Fitting a nanobody to the loops of a ferredoxin-type domain

A surface made largely of loops offers a binder an awkward mixture: exposed backbone groups that need well-aimed hydrogen bonds, and nonpolar side chains that are best covered from water. This is the problem posed by the target, a 4Fe-4S ferredoxin-type domain-containing protein from the Terrabacteria group. The binder is a nanobody, numbered sequentially along its chain. All structures and outcomes here are predicted by computation, and none is measured.

Target sequence: MSHNGLLINYGWCSGCHSCELACRNAHGIPLEQWGIKLTQVGPFKLSEEQTEWDYVPVPTSLCDLCADRVAEGRKPACVHNCLTQCIEYGPLDELMQSMAAKGKKVTVYLP

Starting nanobody: DVQLVESGGGLVQPGGSLRLSCAASESISSYRLMAWYRQGPGEQRELVAVIFNDGKTNYADSVKGRFTISRDNAKNMVYLLMSNLRPEDTAVYYCNRNNKLPWGQGTQVTVSS

Here is the predicted structure of the unmutated complex.
């Protein structure tokens, strides 16, 4: 039996915060909490020529993979509303294939 | 580093239209996407429109139906056609690849009666 999760290609993330707002609206999450929180790594220099700078959406314990939306045949709210299409939803085996194809700066979240 | 030069901004009345241009100093045909952002007075920079390398587009809800992003890979240009402009569209507009340095100077759009 496949466990479902989220693939987050944070190398593609533009830091727009749409996933946070969509998740909050779909679940009625209070302003002081997040079902998914956009975090930032950097900027900081790795060398004279290279800067680390990543926008990274990170699901929290409030994430239920949008079980109610998915039961209605809809995508999770964060997936649907990601303007740069950096979040995918599905069974783990499909996400691992997608992860390998992307190659870097990608995580898979299992709640 | 790529250089980005935005142009086409100006003062318009509500309901008016403007076409913004972004010139890139290097080829943009290999970029996965290009985007327009805007920053209003005292506000954080927000993503407005995205165009992917396959021509697909996405828009923030606040501009959907009024703005159209397009690109010309041969000329290394990205455009934003803005119609039915409102005072809340007043901002400095920027094109950018991934919301990171480098940024251009931007182009000011002011919508006032």
């Amino acid at each position: 039996m496949s466990h479902n999760g989220l693939l987050i290609n944070y190398g593609w993330c533009s830091g727009c915060h749409s996933c946070e707002l969509a998740c909050r609206n779909a679940h009625g999450i209070p302003l002081e909490q997040w079902g998914i929180k956009l975090t930032q790594v950097g900027p900081f220099k790795l060398s004279e020529e290279q800067t680390e700078w990543d926008y990274v959406p990170v699901p929290t314990s409030l994430c239920d993979l949008c079980a109610d939306r998915v039961a209605e045949g809809r995508k999770p709210a964060c997936v649907h509303n990601c303007l740069t299409q950096c979040i995918e939803y599905g069974p783990l085996d499909e996400l691992m294939q997608s992860m390998a194809a992307k190659g870097k700066k990608v995580t898979v979240y299992l709640p | 580093d790529v250089q980005l030069v935005e142009s086409g901004g100006g003062l318009v009345q509500p309901g008016g239209s403007l076409r913004l241009s972004c010139a890139a100093s290097e080829s943009i045909s290999s970029y996965r996407l290009m985007a327009w952002y805007r920053q209003g007075p005292g506000e954080q920079r927000e993503l407005v429109a995205v165009i992917f390398n396959d021509g697909k587009t996405n828009y923030a809800d606040s501009v959907k139906g009024r703005f159209t992003i397009s690109r010309d890979n041969a000329k290394n240009m990205v455009y934003l056609l803005m119609s039915n402009l409102r005072p809340e569209d007043t901002a400095v507009y920027y094109c950018n690849r991934n919301n990171k340095l480098p940024w251009g100077q931007g182009t000011q759009v002011t919508v006032s009666s």

The starting sequence serves as the working design until another improves on it. The first design swaps R32Y in CDR1, where the binder's Arg32 lies against target Trp12 and hydrogen-bonds to the backbone of Thr84. Predicted affinity is far lower, and no reliable pose emerges. Tyrosine probably cannot reproduce arginine's combination of flexible reach and a hydrogen-bond-donating tip.

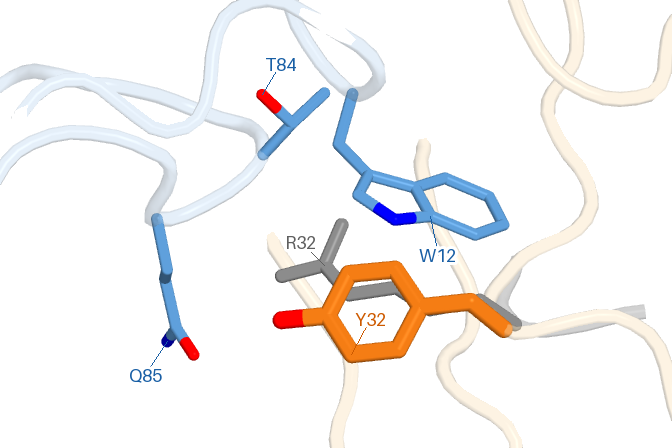
R32Y near target Trp12 and Thr84, with the old side chain gray, the new one orange and target residues blue. In every panel, a dashed line is a polar contact in that particular model; a bond that most other predictions lack is treated as absent in the text.

The next design pairs L33H in CDR1 with N98Y in CDR3. Leu33 rests on target Thr84, while Asn98 only grazes Ser14 and Tyr55. This is expected to be a stronger binder, and it becomes the working design. His33 still meets Thr84, Tyr98 reaches Trp12, and the binder's Val50 now contacts Leu83. The larger ring at 98 plausibly covers unused surface, though the two swaps cannot be separated here.

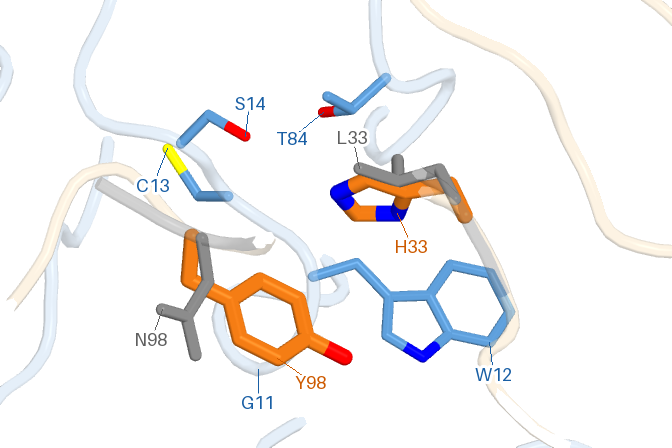
L33H and N98Y beside target Trp12, Ser14 and Thr84.

N99V and K100R both alter CDR3. Asn99 lies against target Ser14 and Tyr55, hydrogen-bonding to the former's backbone and, through its own backbone, to the latter. Lys100 contacts Trp53 and Tyr55 and bonds to the Trp53 backbone. Predicted affinity is higher, so both swaps are kept. Val99 packs against Ser14 and Tyr55, and Arg100 against Trp53, but the hydrogen bonds go, as does the contact of binder Leu101 with Trp53. The contacts alone do not explain the gain.

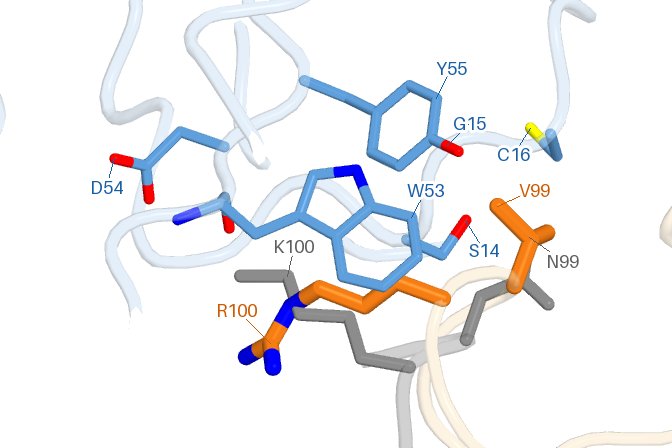
N99V and K100R among target Ser14, Trp53 and Tyr55.

V99L and R100I then replace that valine, on target Ser14 and Tyr55, and that arginine, on Trp53. The result is expected to be a much weaker binder and has no dependable pose. Leucine may fit the space poorly, or isoleucine may lack the reach to cover the tryptophan.

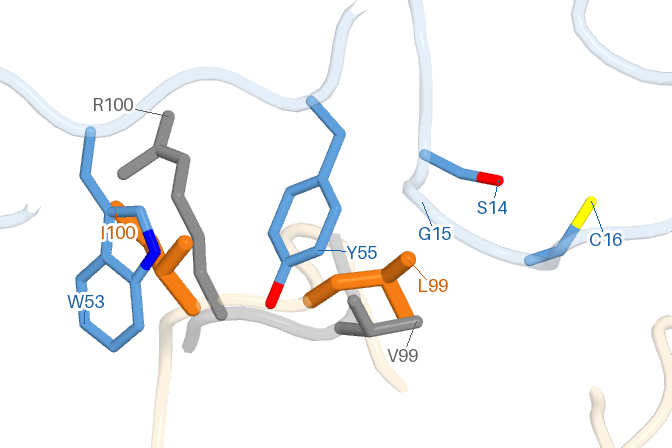
V99L and R100I overlaid on the earlier pose, near target Ser14, Trp53 and Tyr55.

H33F changes a histidine that, in the working design, now only brushes target Thr84. Predicted affinity is higher, and the swap is carried forward. Phe33 packs against Thr84, and Tyr98 gains a hydrogen bond to the backbone of target Gly11. A larger, nonpolar ring probably suits the threonine's methyl group better and may help seat CDR3.

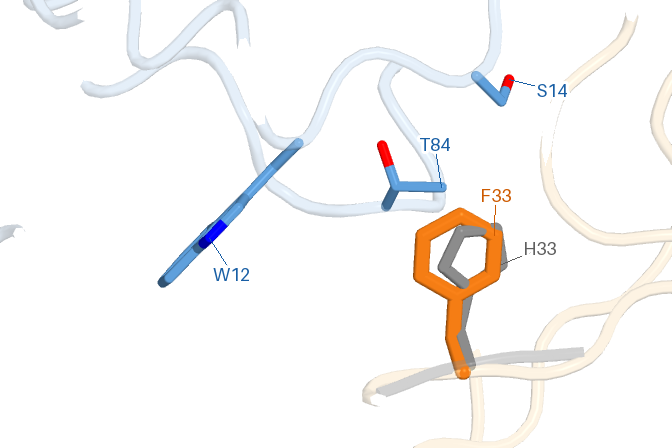
H33F with target Trp12, Ser14 and Thr84.

Another design combines N58K, in CDR2, with Y98N. Asn58 touches target Leu83 and hydrogen-bonds to its backbone; Tyr98 bonds to Gly11 and lies across Cys13 and Ser14. Predicted affinity is much lower, with no trustworthy placement of the binder. Each swap replaces a backbone partner with a side chain of different length, so either could be responsible.

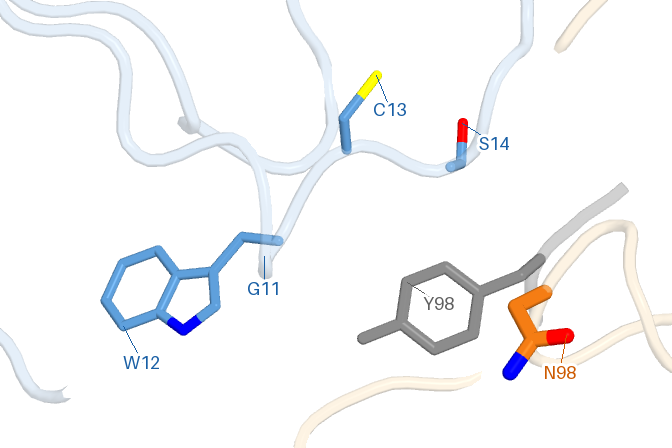
Y98N overlaid on the earlier pose, beside target Gly11, Cys13 and Ser14.

F52L and Y59R fall in CDR2, where Phe52 covers target Thr84 and Gln85 and Tyr59 scarcely meets Leu83. A much weaker binder is expected. The pose shifts, leaving Leu52 just brushing Ser14 and Arg59 just brushing Trp12. Tyr98 leaves Ser14, and the hydrogen bonds from Arg32 to Thr84 and from framework Asp61 to target His80 disappear. Loss of the flat ring at 52 is a plausible cause, although the new charge may contribute.

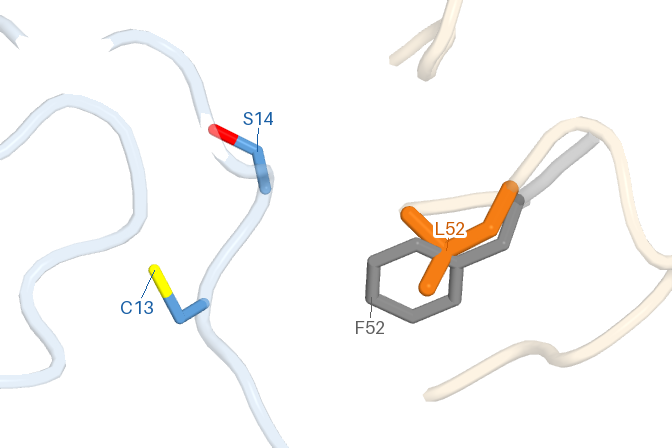
F52L near target Cys13 and Ser14, with the earlier binder overlaid on the new pose.

Y59M and Y98S exchange the tyrosine skimming target Leu83 and the one spanning Gly11, Cys13 and Ser14. Predicted affinity is far lower. Met59 stays at the fringe of Leu83, and Ser98 hydrogen-bonds to the Ser14 backbone. Val99 loses Ser14, while Arg100 picks up Tyr55. The new bond seems a poor trade for the ring's coverage.

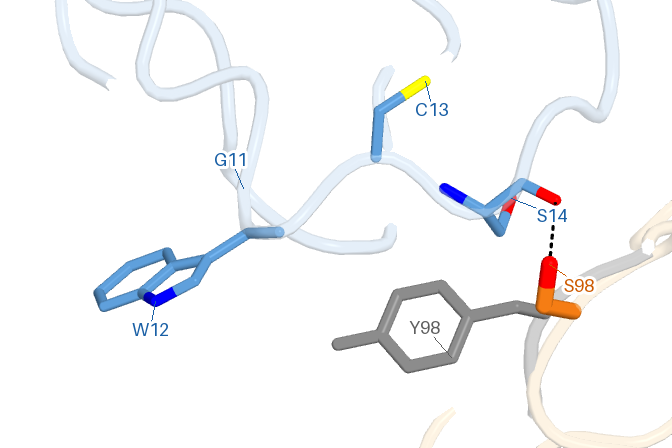
Y98S beside target Gly11, Trp12, Cys13 and Ser14.

Y98S also appears alone, removing the same contacts with target Gly11, Cys13 and Ser14. This design is expected to be a far weaker binder. Ser98 hardly reaches Ser14, and Arg100 again gains Tyr55. This swap is therefore sufficient for a large loss, probably because serine keeps a hydroxyl but lacks the ring that packs on the loop and carries that hydroxyl to Gly11.

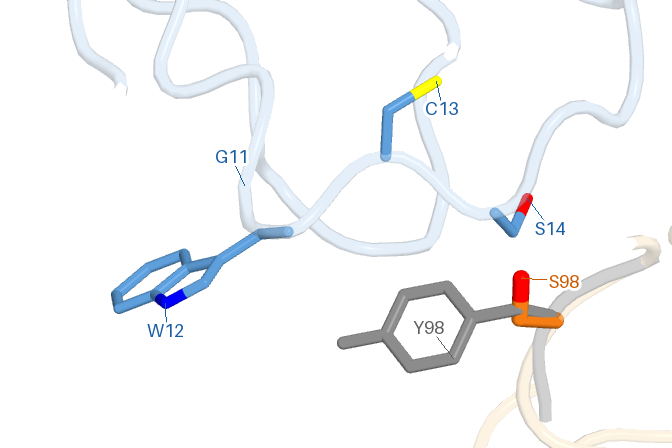
The single swap Y98S against target residues Gly11 to Ser14.

N58Y and V99L replace the asparagine bonded to target Leu83 and a valine that now packs on Ser14, Gly15 and Tyr55, with a backbone-to-backbone hydrogen bond to Ser14. Predicted affinity is much lower, and the pose is uncertain. Both replacements are bulkier and may crowd places where the chains approach closely.

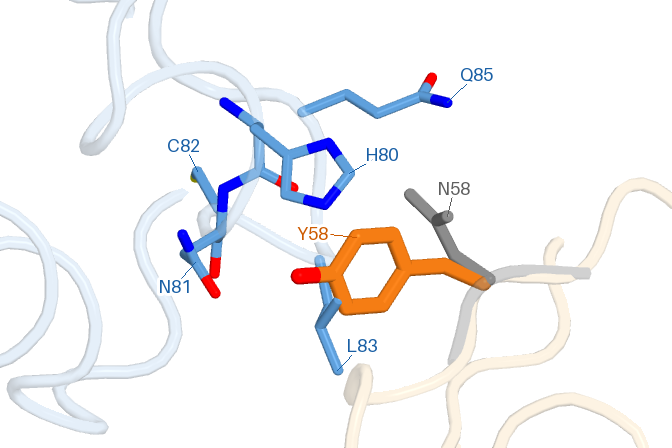
N58Y overlaid on the earlier pose, near target His80, Leu83 and Gln85.

In the design with F33L and N58K, the ring on target Thr84 and the amide on the Leu83 backbone both change. It is expected to be a much weaker binder, and no convincing complex forms. Leucine at 33 supports a pose in the starting design, so suspicion falls more on lysine, which may be too long for asparagine's bond.

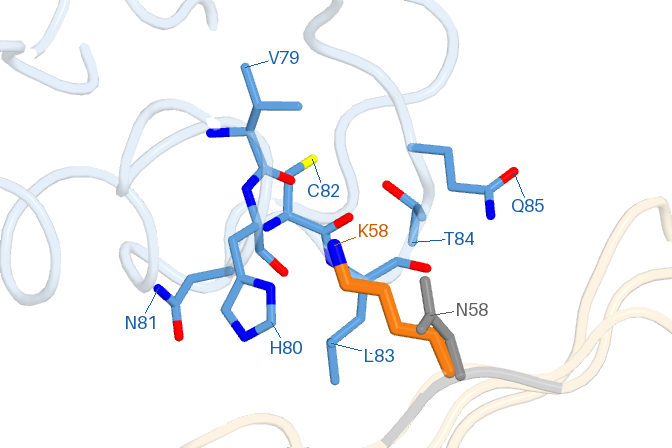
N58K overlaid on the earlier pose, near target Cys82, Leu83 and Thr84.

F52Y adds a hydroxyl to the ring over target Thr84 and Gln85, while Y98V shortens the side chain on Gly11, Cys13 and Ser14. Predicted affinity is far lower, without a settled pose. Valine may fall short as serine does, so the cost of the hydroxyl at 52 remains unknown.

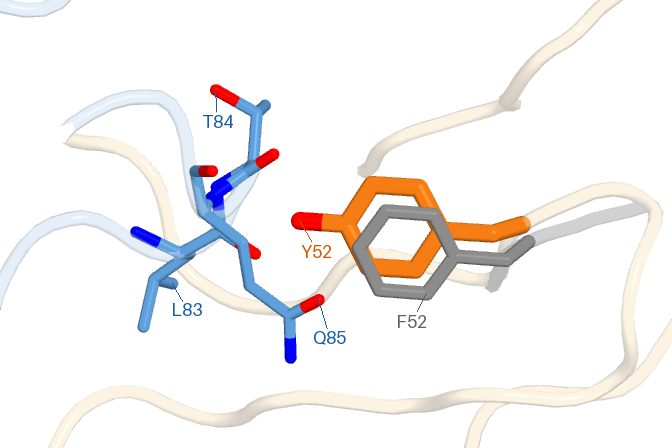
F52Y overlaid on the earlier pose, beside target Leu83, Thr84 and Gln85.

V99H and R100S alter the valine against target Ser14, Gly15 and Tyr55 and the arginine against Trp53. A far weaker binder is expected. The pose moves: His99 contacts Ser14, Trp53 and Tyr55, while Ser100 only skims Thr51 and Trp53. Val50 leaves Leu83, and the bonds from Asp61 to His80 and Tyr98 to Gly11 break. The new local packing apparently cannot repay the wider disruption.

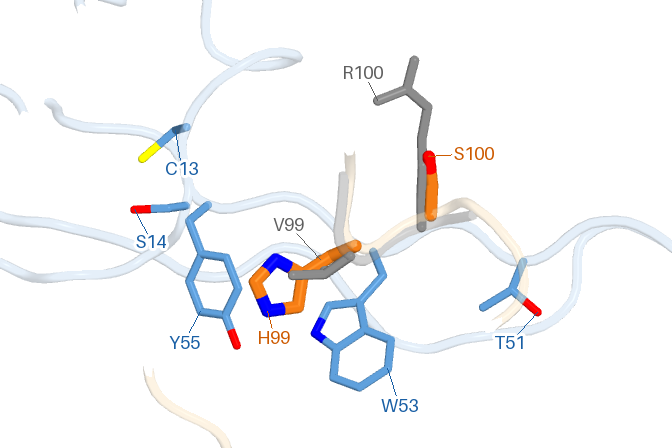
V99H and R100S near target Ser14, Trp53 and Tyr55, with the earlier binder overlaid on the new pose.

R32K and R100I replace two arginines, one on target Trp12 and the Thr84 backbone, the other on Trp53. Predicted affinity is much lower, and the binder cannot be placed with confidence. Lysine retains the charge, but neither replacement has the flat guanidinium group that can lie against a tryptophan. Either loss might matter.

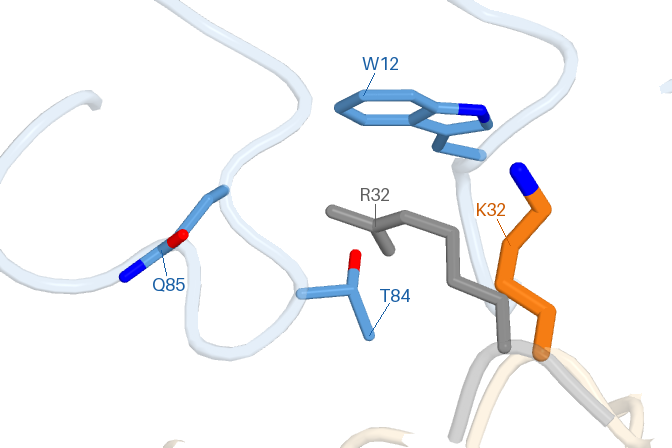
R32K overlaid on the earlier pose, near target Trp12 and Thr84.

F52H changes only the ring covering target Thr84 and Gln85. The design is expected to be a much weaker binder and lacks a credible pose. Aromaticity alone seems insufficient: histidine is smaller and more polar, and it costs more to shield from water.

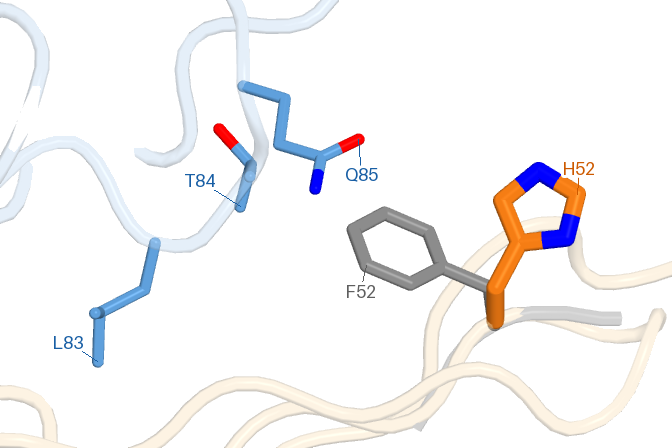
F52H overlaid on the earlier pose, beside target Thr84 and Gln85.

N58F comes with R97K in CDR3. Asn58 bonds to the backbone of target Leu83, whereas Arg97 barely reaches Ser14. Predicted affinity is far lower, and the pose is unreliable. Phenylalanine cannot supply the side-chain hydrogen bond, making it the likelier cause, though Arg97 could help shape its loop.

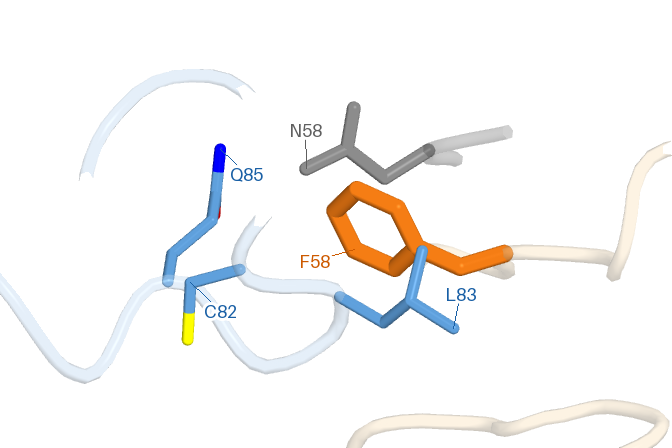
N58F near target Cys82, Leu83 and Gln85.

R32S and F52N put small polar groups in place of the arginine on target Trp12 and Thr84 and the ring on Thr84 and Gln85. A much weaker binder is expected, with no well-defined complex. Together the swaps probably leave much of the surface around Thr84 uncovered.

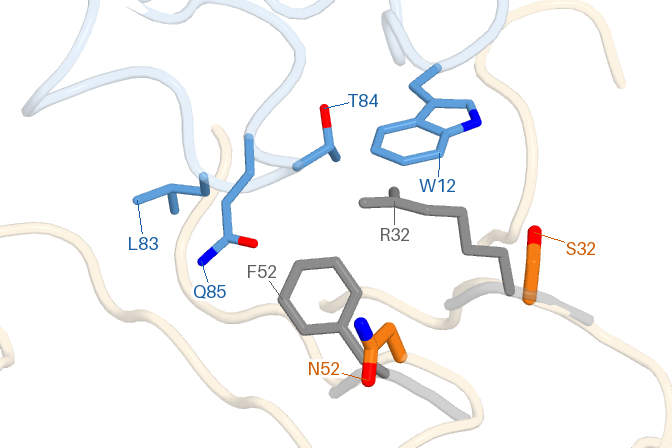
R32S and F52N overlaid on the earlier pose, near target Trp12, Thr84 and Gln85.

The best design overall carries L33F, N98Y, N99V and K100R. Its predicted affinity is far higher than that of the start, and its interface is modelled with confidence.

Final nanobody: DVQLVESGGGLVQPGGSLRLSCAASESISSYRFMAWYRQGPGEQRELVAVIFNDGKTNYADSVKGRFTISRDNAKNMVYLLMSNLRPEDTAVYYCNRYVRLPWGQGTQVTVSS

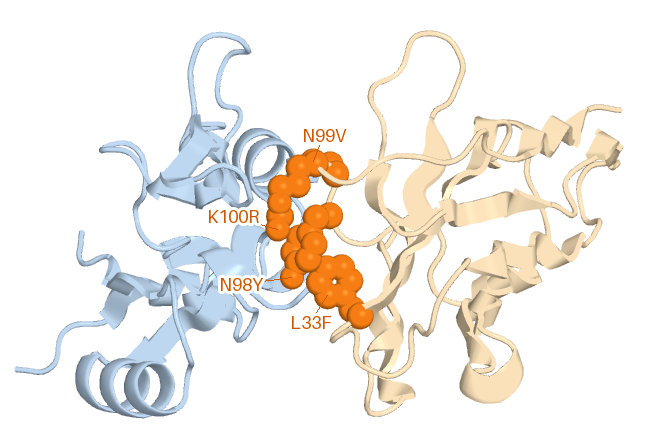
The whole final complex, with the target pale blue, the binder pale orange and side chains that differ from the start as orange spheres.

The predictions favor a binder that covers two target loops and hydrogen-bonds to their backbones. Around target Leu83 to Gln85, they favor phenylalanine at binder positions 33 and 52, arginine at 32 bridging Trp12 and Thr84, and a compact asparagine at 58 for the Leu83 backbone. Binder Leu47, on Cys16 and Leu83, Val50, on Leu83, and Asp61, bonded to His80, complete this side, although none is varied.

Along target Gly11 to Gly15, the predictions favor tyrosine at 98 for both packing and hydrogen bonding, followed by a small valine at 99 and a long arginine at 100 against Trp53. Single swaps argue most clearly against tyrosine at 32, histidine at 52 and serine at 98. Paired swaps suggest, less firmly, avoiding bulkier residues at 58 and 99 and shorter ones at 100.